Researcher: The target is a helix-turn-helix domain-containing protein from Gammaproteobacteria: MKHINSLSTTVSHLPGPQRLIRICEMLDLLNCSRTTLYRWVISGEFPAPKKRAGRTMGWTVTQYQQWLDNCC

The starting nanobody, numbered sequentially, is: QVQLVESGGGLVQAGGSLRLSCAASGFDAPLYTMNWFRRAPGKEREFVAAITARRGNRFYTDSVQGRFTISRDHAKNTVSLQMNSLRPEDTAVYYCAAFTLSRGRPYMYWGQGTRVTVSA

Structure prediction before any mutation:
Amino acid sequence: MKHINSLSTTVSHLPGPQRLIRICEMLDLLNCSRTTLYRWVISGEFPAPKKRAGRTMGWTVTQYQQWLDNCC
Amino acid sequence: QVQLVESGGGLVQAGGSLRLSCAASGFDAPLYTMNWFRRAPGKEREFVAAITARRGNRFYTDSVQGRFTISRDHAKNTVSLQMNSLRPEDTAVYYCAAFTLSRGRPYMYWGQGTRVTVSA
Repeated sequence: MKHINSLSTTVSHLPGPQRLIRICEMLDLLNCSRTTLYRWVISGEFPAPKKRAGRTMGWTVTQYQQWLDNCC
Repeated sequence: QVQLVESGGGLVQAGGSLRLSCAASGFDAPLYTMNWFRRAPGKEREFVAAITARRGNRFYTDSVQGRFTISRDHAKNTVSLQMNSLRPEDTAVYYCAAFTLSRGRPYMYWGQGTRVTVSA
């Protein structure tokens, strides 16, 4: 017989989600204008940012690194 | 010709430190976003750190934040990665990479890599 303390599955010290690269940070990394980045996103040349409740939150580091690996 | 040459890799015990260097030639490194990437055996290459063009703002992946420091030296046209409190999971080939936009087009240049081995 196994009994798991199900309340222990909620722990505040678990690692949080990977930090997102915000729009201002991505503009700095790419050294480009907001208009350029926007055009790239809508054209599919750059990955779409993550959103929560319709708000643009930013990009994962994985999105940035994969784009850099493939862009050239 | 754009060239990036990494150095400073080697074998180090866990908890130790290494300083990687990336010598840039054929371009003015402060005009590029300079990146360090790494690839552990059997894994995909992953982002480690960046220092941005002109402003020099620094970015780090979560697993190295607080342990690694990226910096650049304008006079020597080099970028460095100071790696402290090294762990076995930091074992990888480390690559220097330069990114720029020219006339709206992205350009990315990669070095050959330098091997870092962190023993338990």

Modeller: All structures and binding effects here are computed rather than measured.

Researcher: What happens to binding with N57K and F59N? In the binder's CDR2, N57 hydrogen-bonds to target D28, and F59 rests against target E25 and L29.

Modeller: Predicted binding deteriorates, so the start remains the template, our best design so far. K57 only grazes D28, while N59 trades the ring's packing for a hydrogen bond to target R19. Either loss could be responsible.

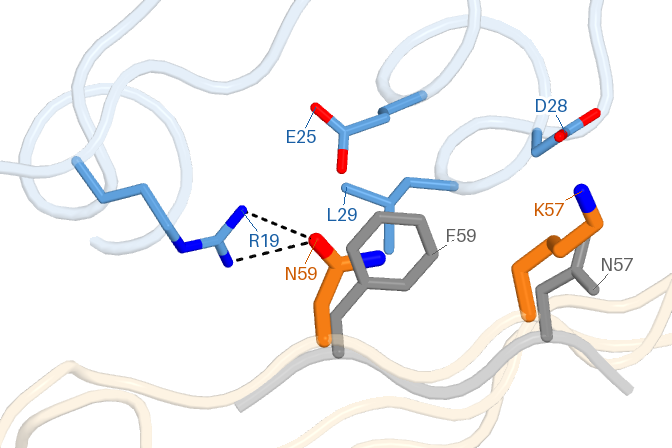
F59N and N57K near target R19, E25, D28 and L29, with old side chains gray, new ones orange and target residues blue. Dashes in these pictures mark polar contacts in a single prediction; the description keeps to bonds found in a majority of the models.

Researcher: How do A50S and R55K in CDR2 affect recognition? A50 brushes target L29, and R55 lies against target D28.

Modeller: Recognition is predicted to suffer, so neither stays. S50 remains marginal, and K55 forms a salt bridge with D28. These contacts don't explain the decline.

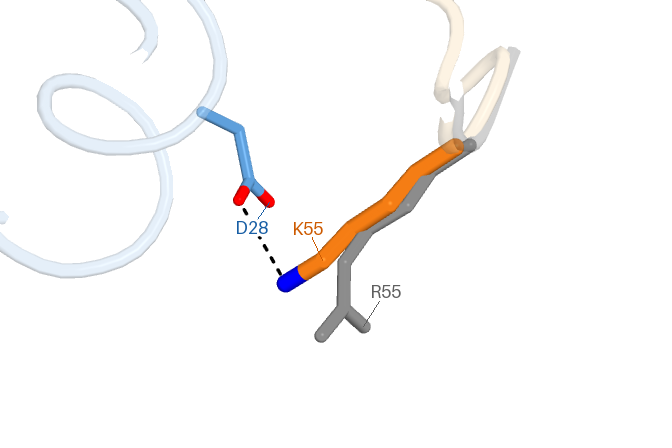
R55K beside target D28.

Researcher: Do F59Y and F99M undermine the template? F59 covers target E25 and L29, while F99 in CDR3 meets target L30, W67 and L68.

Modeller: Yes, this candidate is predicted to bind worse and is dropped. Y59 adds a hydrogen bond to target D28, but M99 loses L68 and the binder shifts. Flexible methionine may brace that hydrophobic patch less well than a ring.

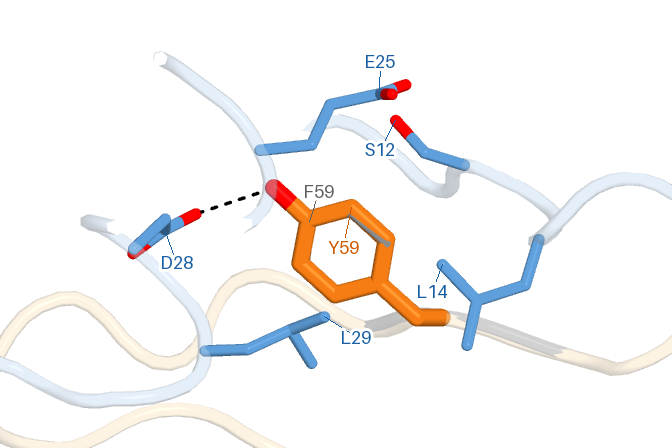
F59Y near target E25, D28 and L29, with the old binder overlaid on the new pose.

Researcher: True or false: F99L with M108L strengthens binding. F99 shares target L68 with its CDR3 partner M108, which also reaches target C72.

Modeller: False; predicted binding weakens, and the template stands. L99 keeps the ring's partners, but L108 loses C72, and binder L101 leaves target C32. The leucines may fill this surface less fully, though their effects aren't separated.

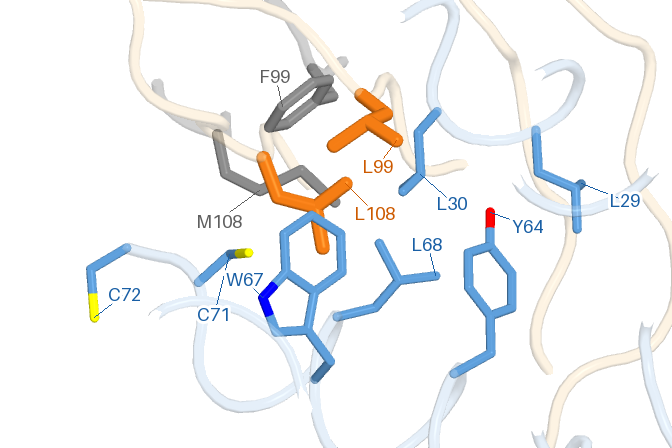
F99L and M108L near target L30, W67, L68 and C72.

Researcher: What happens when the binder carries R55F and L101T? R55 contacts target D28, and L101 in CDR3 touches target C32 and W40.

Modeller: Predicted binding improves, making this the template. F55 still rests on D28. T101 keeps leucine's partners and hydrogen-bonds to the target's L30 backbone, while binder G104 and P106 engage W40. Threonine's hydroxyl may anchor the loop, though F55 could contribute too.

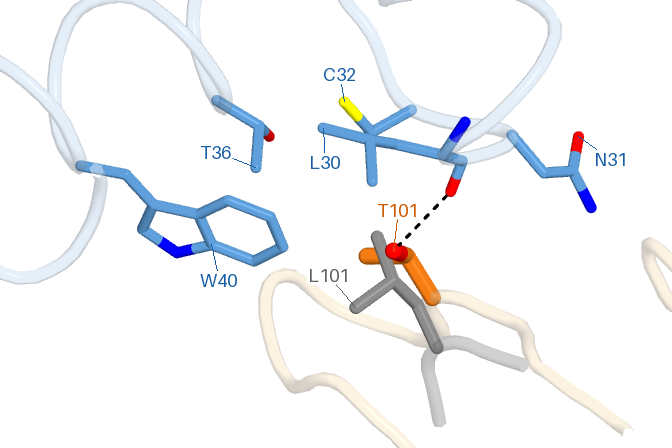
L101T among target L30, C32 and W40.

Researcher: I wonder how P30S and F55H affect recognition. P30 in CDR1 has no lasting target contact, and F55 leans on target D28.

Modeller: Modelled recognition improves, and both join the template. S30 stays uninvolved, while H55 adds a hydrogen bond to D28. Binder R54 now bonds to the target's C32 backbone, and the backbones of binder T101 and target L30 pair up. A polar ring plausibly suits the acidic D28 better.

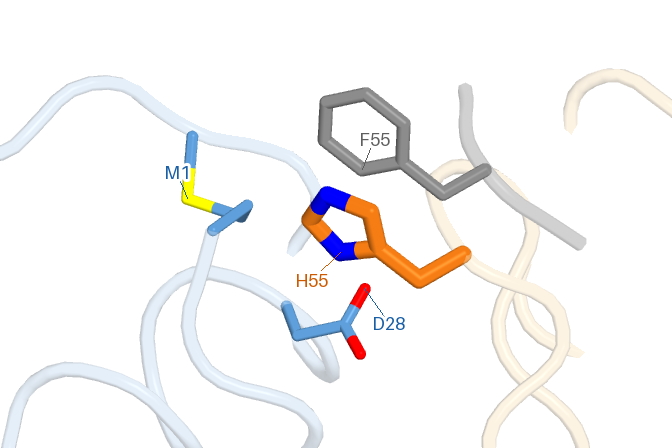
F55H with target M1 and D28.

Researcher: Do F59Y and G104A undermine this template? F59 now touches target L7, E25 and L29, while G104 in CDR3 skims target T36, R39 and W40.

Modeller: Yes, predicted binding falls sharply, and both are discarded. Y59 bonds to target D28, but binder H55 loses its packing there, and hydrogen bonds from binder R54 and T100 disappear. A104 makes no stable contact. The hydroxyl may disturb CDR2, or CDR3 may need glycine's flexibility.

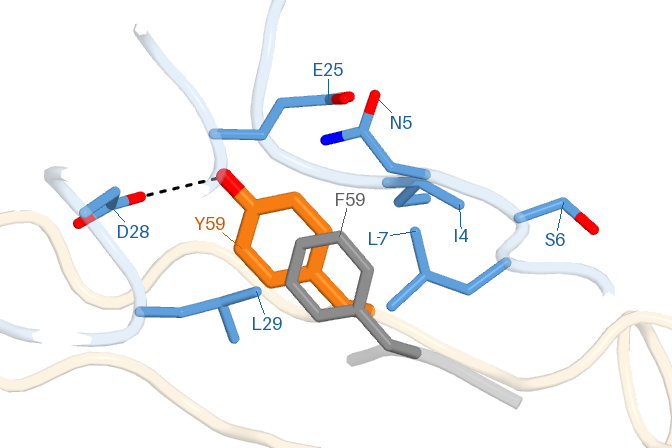
F59Y near target N5, L7, E25, D28 and L29.

Researcher: True or false: S102L with M108L in CDR3 strengthens binding. S102 has no consistent partner, and M108 sits against target L68 and C72.

Modeller: True, predicted binding improves, and this becomes the template. L102 finds no partner either, while L108 keeps both contacts and adds target C71, suggesting a snugger hydrophobic fit. That casts suspicion on F99L in the earlier pairing, although the template differed and S102L may help indirectly.

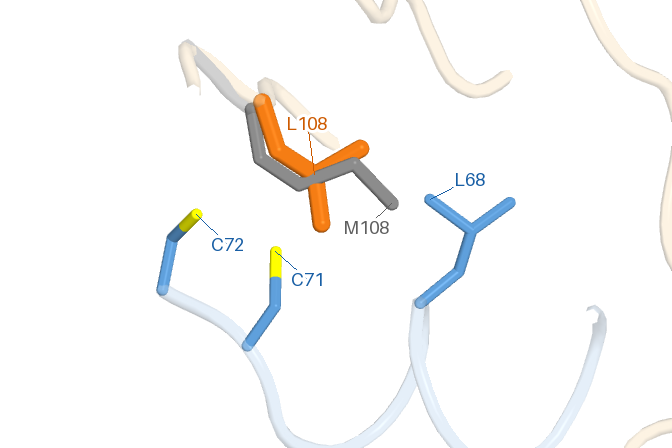
M108L against target L68, C71 and C72.

Researcher: What happens with T33F and F59Y? T33 in CDR1 touches target L29 and hydrogen-bonds to its backbone, while F59 covers target E25 and L29.

Modeller: Predicted binding deteriorates greatly, so the template stays. The candidate cannot be placed reliably, leaving its contacts unknown. Phenylalanine lacks threonine's hydroxyl and may be too bulky at binder position 33.

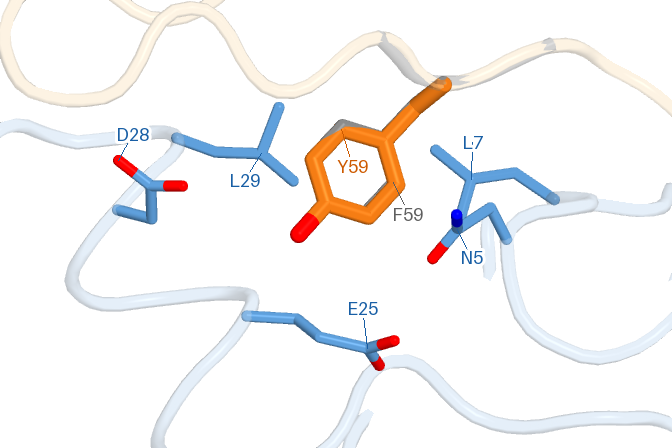
F59Y near target E25, D28 and L29, with the candidate overlaid on the earlier pose.

Researcher: Help me understand how F99L and T101V affect recognition. F99 contacts target L30, W67 and L68, while T101 bonds to L30's backbone and touches target C32 and W40.

Modeller: Predicted recognition suffers badly, and neither is kept. The binder shifts, L99 leaves L30, and V101 touches L30, W40 and W67 without the hydrogen bonds. Valine resembles threonine in shape but has no hydroxyl, so lost polar anchoring may compound the loss of the ring.

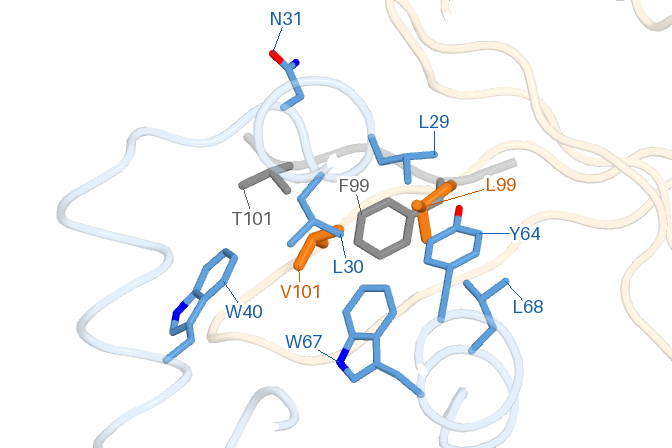
T101V and F99L near target L30, W40, W67 and L68.

Researcher: Do N35Q and L108V undermine the template? N35 in CDR1 hydrogen-bonds to target Y64, and L108 spans target L68, C71 and C72.

Modeller: Yes, severely in the prediction, so both are dropped. Q35 keeps the bond, but V108 misses C72, and binder F99 loses L68. Valine may be too short, or the longer glutamine may displace nearby packing.

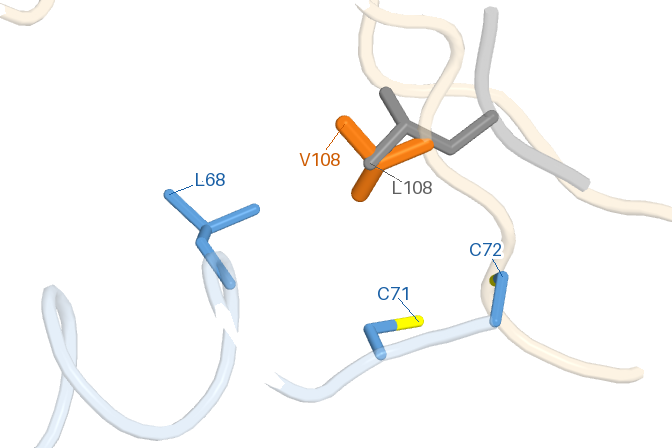
L108V beside target L68, C71 and C72.

Researcher: True or false: H55R with F99L strengthens binding. H55 rests on target D28, and F99 on target L30, W67 and L68.

Modeller: False; predicted binding gets much weaker, and the template holds. R55 still touches D28, but L99 loses W67, the pose moves, and binder T101 loses its backbone pairing. Each candidate replacing F99 has fared worse, suggesting that the ring supports CDR3, though none changes it alone.

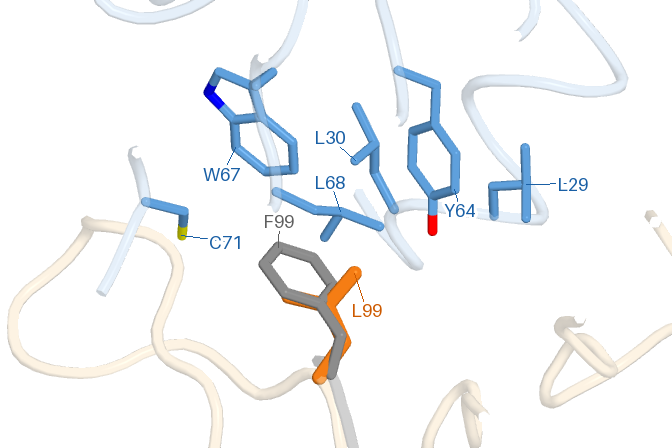
F99L among target L30, W67 and L68.

Researcher: What happens with F59N and T100V? F59 lies over target E25 and L29, and T100 in CDR3 hydrogen-bonds to target N31.

Modeller: Binding is expected to deteriorate steeply, so neither carries forward. No dependable pose emerges. Removing an aromatic surface and a hydroxyl could loosen both loops at once.

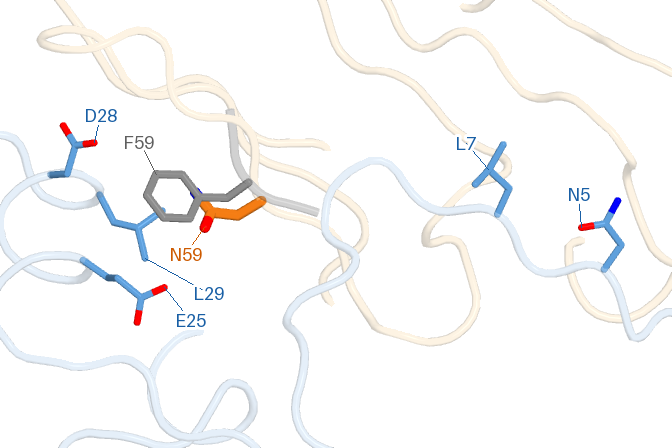
F59N near target E25, D28 and L29.

Researcher: I wonder what H55N and L102R do to recognition. H55 touches target D28, while L102 has no regular contact.

Modeller: Predicted recognition looks essentially the same, leaving the template in place. N55 contacts and hydrogen-bonds to D28, and R102 stays unengaged. Asparagine seems a workable polar substitute for histidine, and binder position 102 appears tolerant.

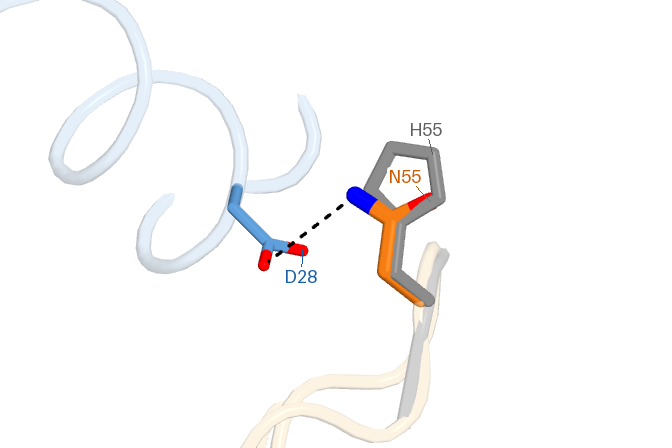
H55N beside target D28.

Researcher: Do T52N and T101H undermine the template? T52 in CDR2 bonds to target D28 and touches target L29, while T101 grips the target's L30 backbone.

Modeller: Yes, predicted binding is far worse, and both are rejected. N52 switches to D28's backbone and leaves L29. H101 still touches target C32 and W40, but bonds to the backbone of target N31 instead of L30. Larger polar residues may not reproduce threonine's close fit.

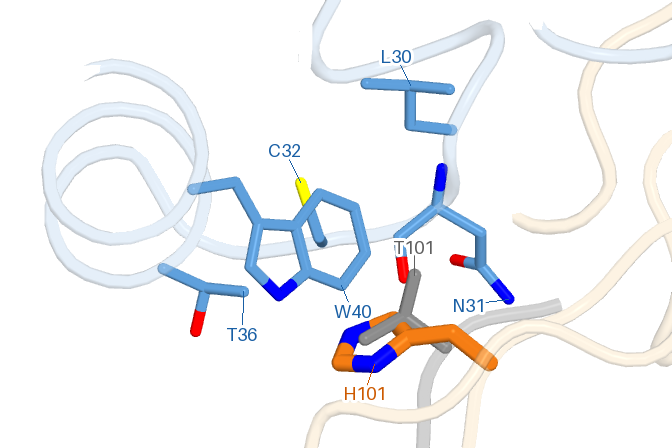
T101H among target L30, N31, C32 and W40.

Researcher: True or false: A53N with R105M strengthens binding. A53 in CDR2 grazes target N31, and R105 in CDR3 brushes target W40.

Modeller: False; predicted binding is essentially unchanged, and the template remains. Both replacements make the same glancing contacts, probably too peripheral to matter much.

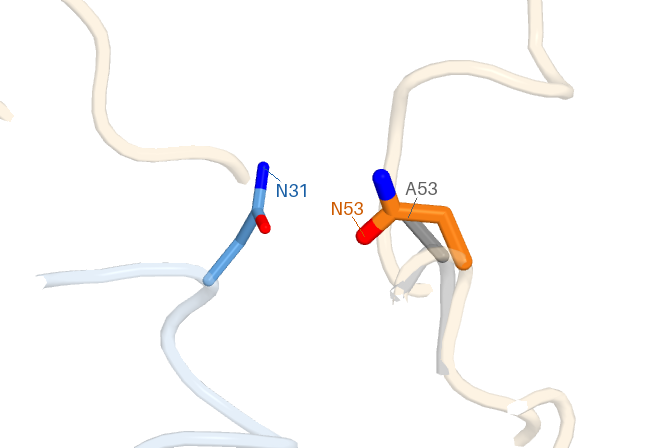
A53N beside target N31.

Researcher: What happens with A53Y and P106I? A53 hardly reaches target N31, while P106 in CDR3 contacts target W40 and C72.

Modeller: Predicted binding deteriorates, so neither stays. Y53 settles against N31 and I106 adds target W67 and C71, but binder R54 loses its bond to the target's C32 backbone. The extra packing may not repay losing that bond or proline's rigidity.

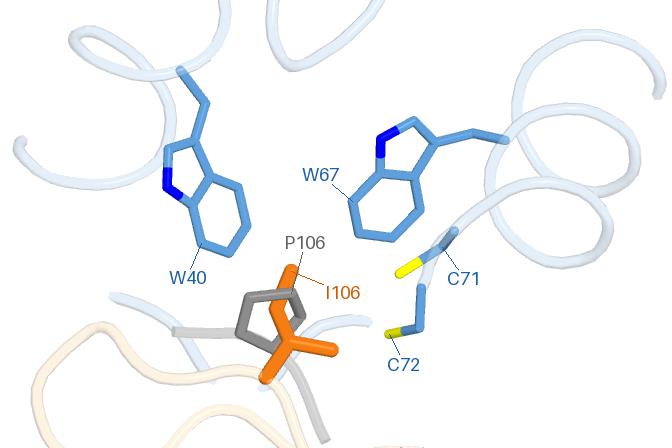
P106I near target W40, W67, C71 and C72.

Researcher: Which design comes out best?

Modeller: The one carrying P30S, R55H, L101T, S102L and M108L. It is predicted to bind far better than the start, with a confidently modelled interface: QVQLVESGGGLVQAGGSLRLSCAASGFDASLYTMNWFRRAPGKEREFVAAITARHGNRFYTDSVQGRFTISRDHAKNTVSLQMNSLRPEDTAVYYCAAFTTLRGRPYLYWGQGTRVTVSA

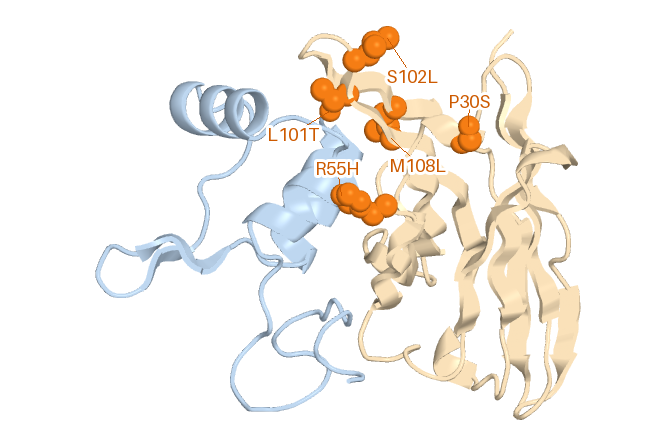
The final complex, with the target pale blue, the binder pale orange and side chains that differ from the start as orange spheres.

Researcher: What does this target want from a binder?

Modeller: The predictions favor hydrophobic cover from CDR3: aromatic F99 on target L30, W67 and L68, L108 on target L68, C71 and C72, and P106 against target W40. In CDR2, they favor F59 over target E25 and L29. The unvaried framework contributes too, with F37, F47 and W110 along the target's V61 to L68 stretch and R45 forming a salt bridge with target D69.

They also favor compact hydrogen-bonding residues. Binder T33 and T101 meet the target backbone at L29 and L30, binder T100 meets target N31, and binder N35 meets target Y64. Around target D28, the preferred set is T52, N57 and histidine or asparagine at 55.

Because the mutations come in pairs, individual preferences remain inferences. Still, the predictions argue against replacing F59, even with tyrosine, removing the F99 ring, shortening L108, or making the interface threonines bulkier or nonpolar. Added contacts seem to help most when they leave these anchors in place.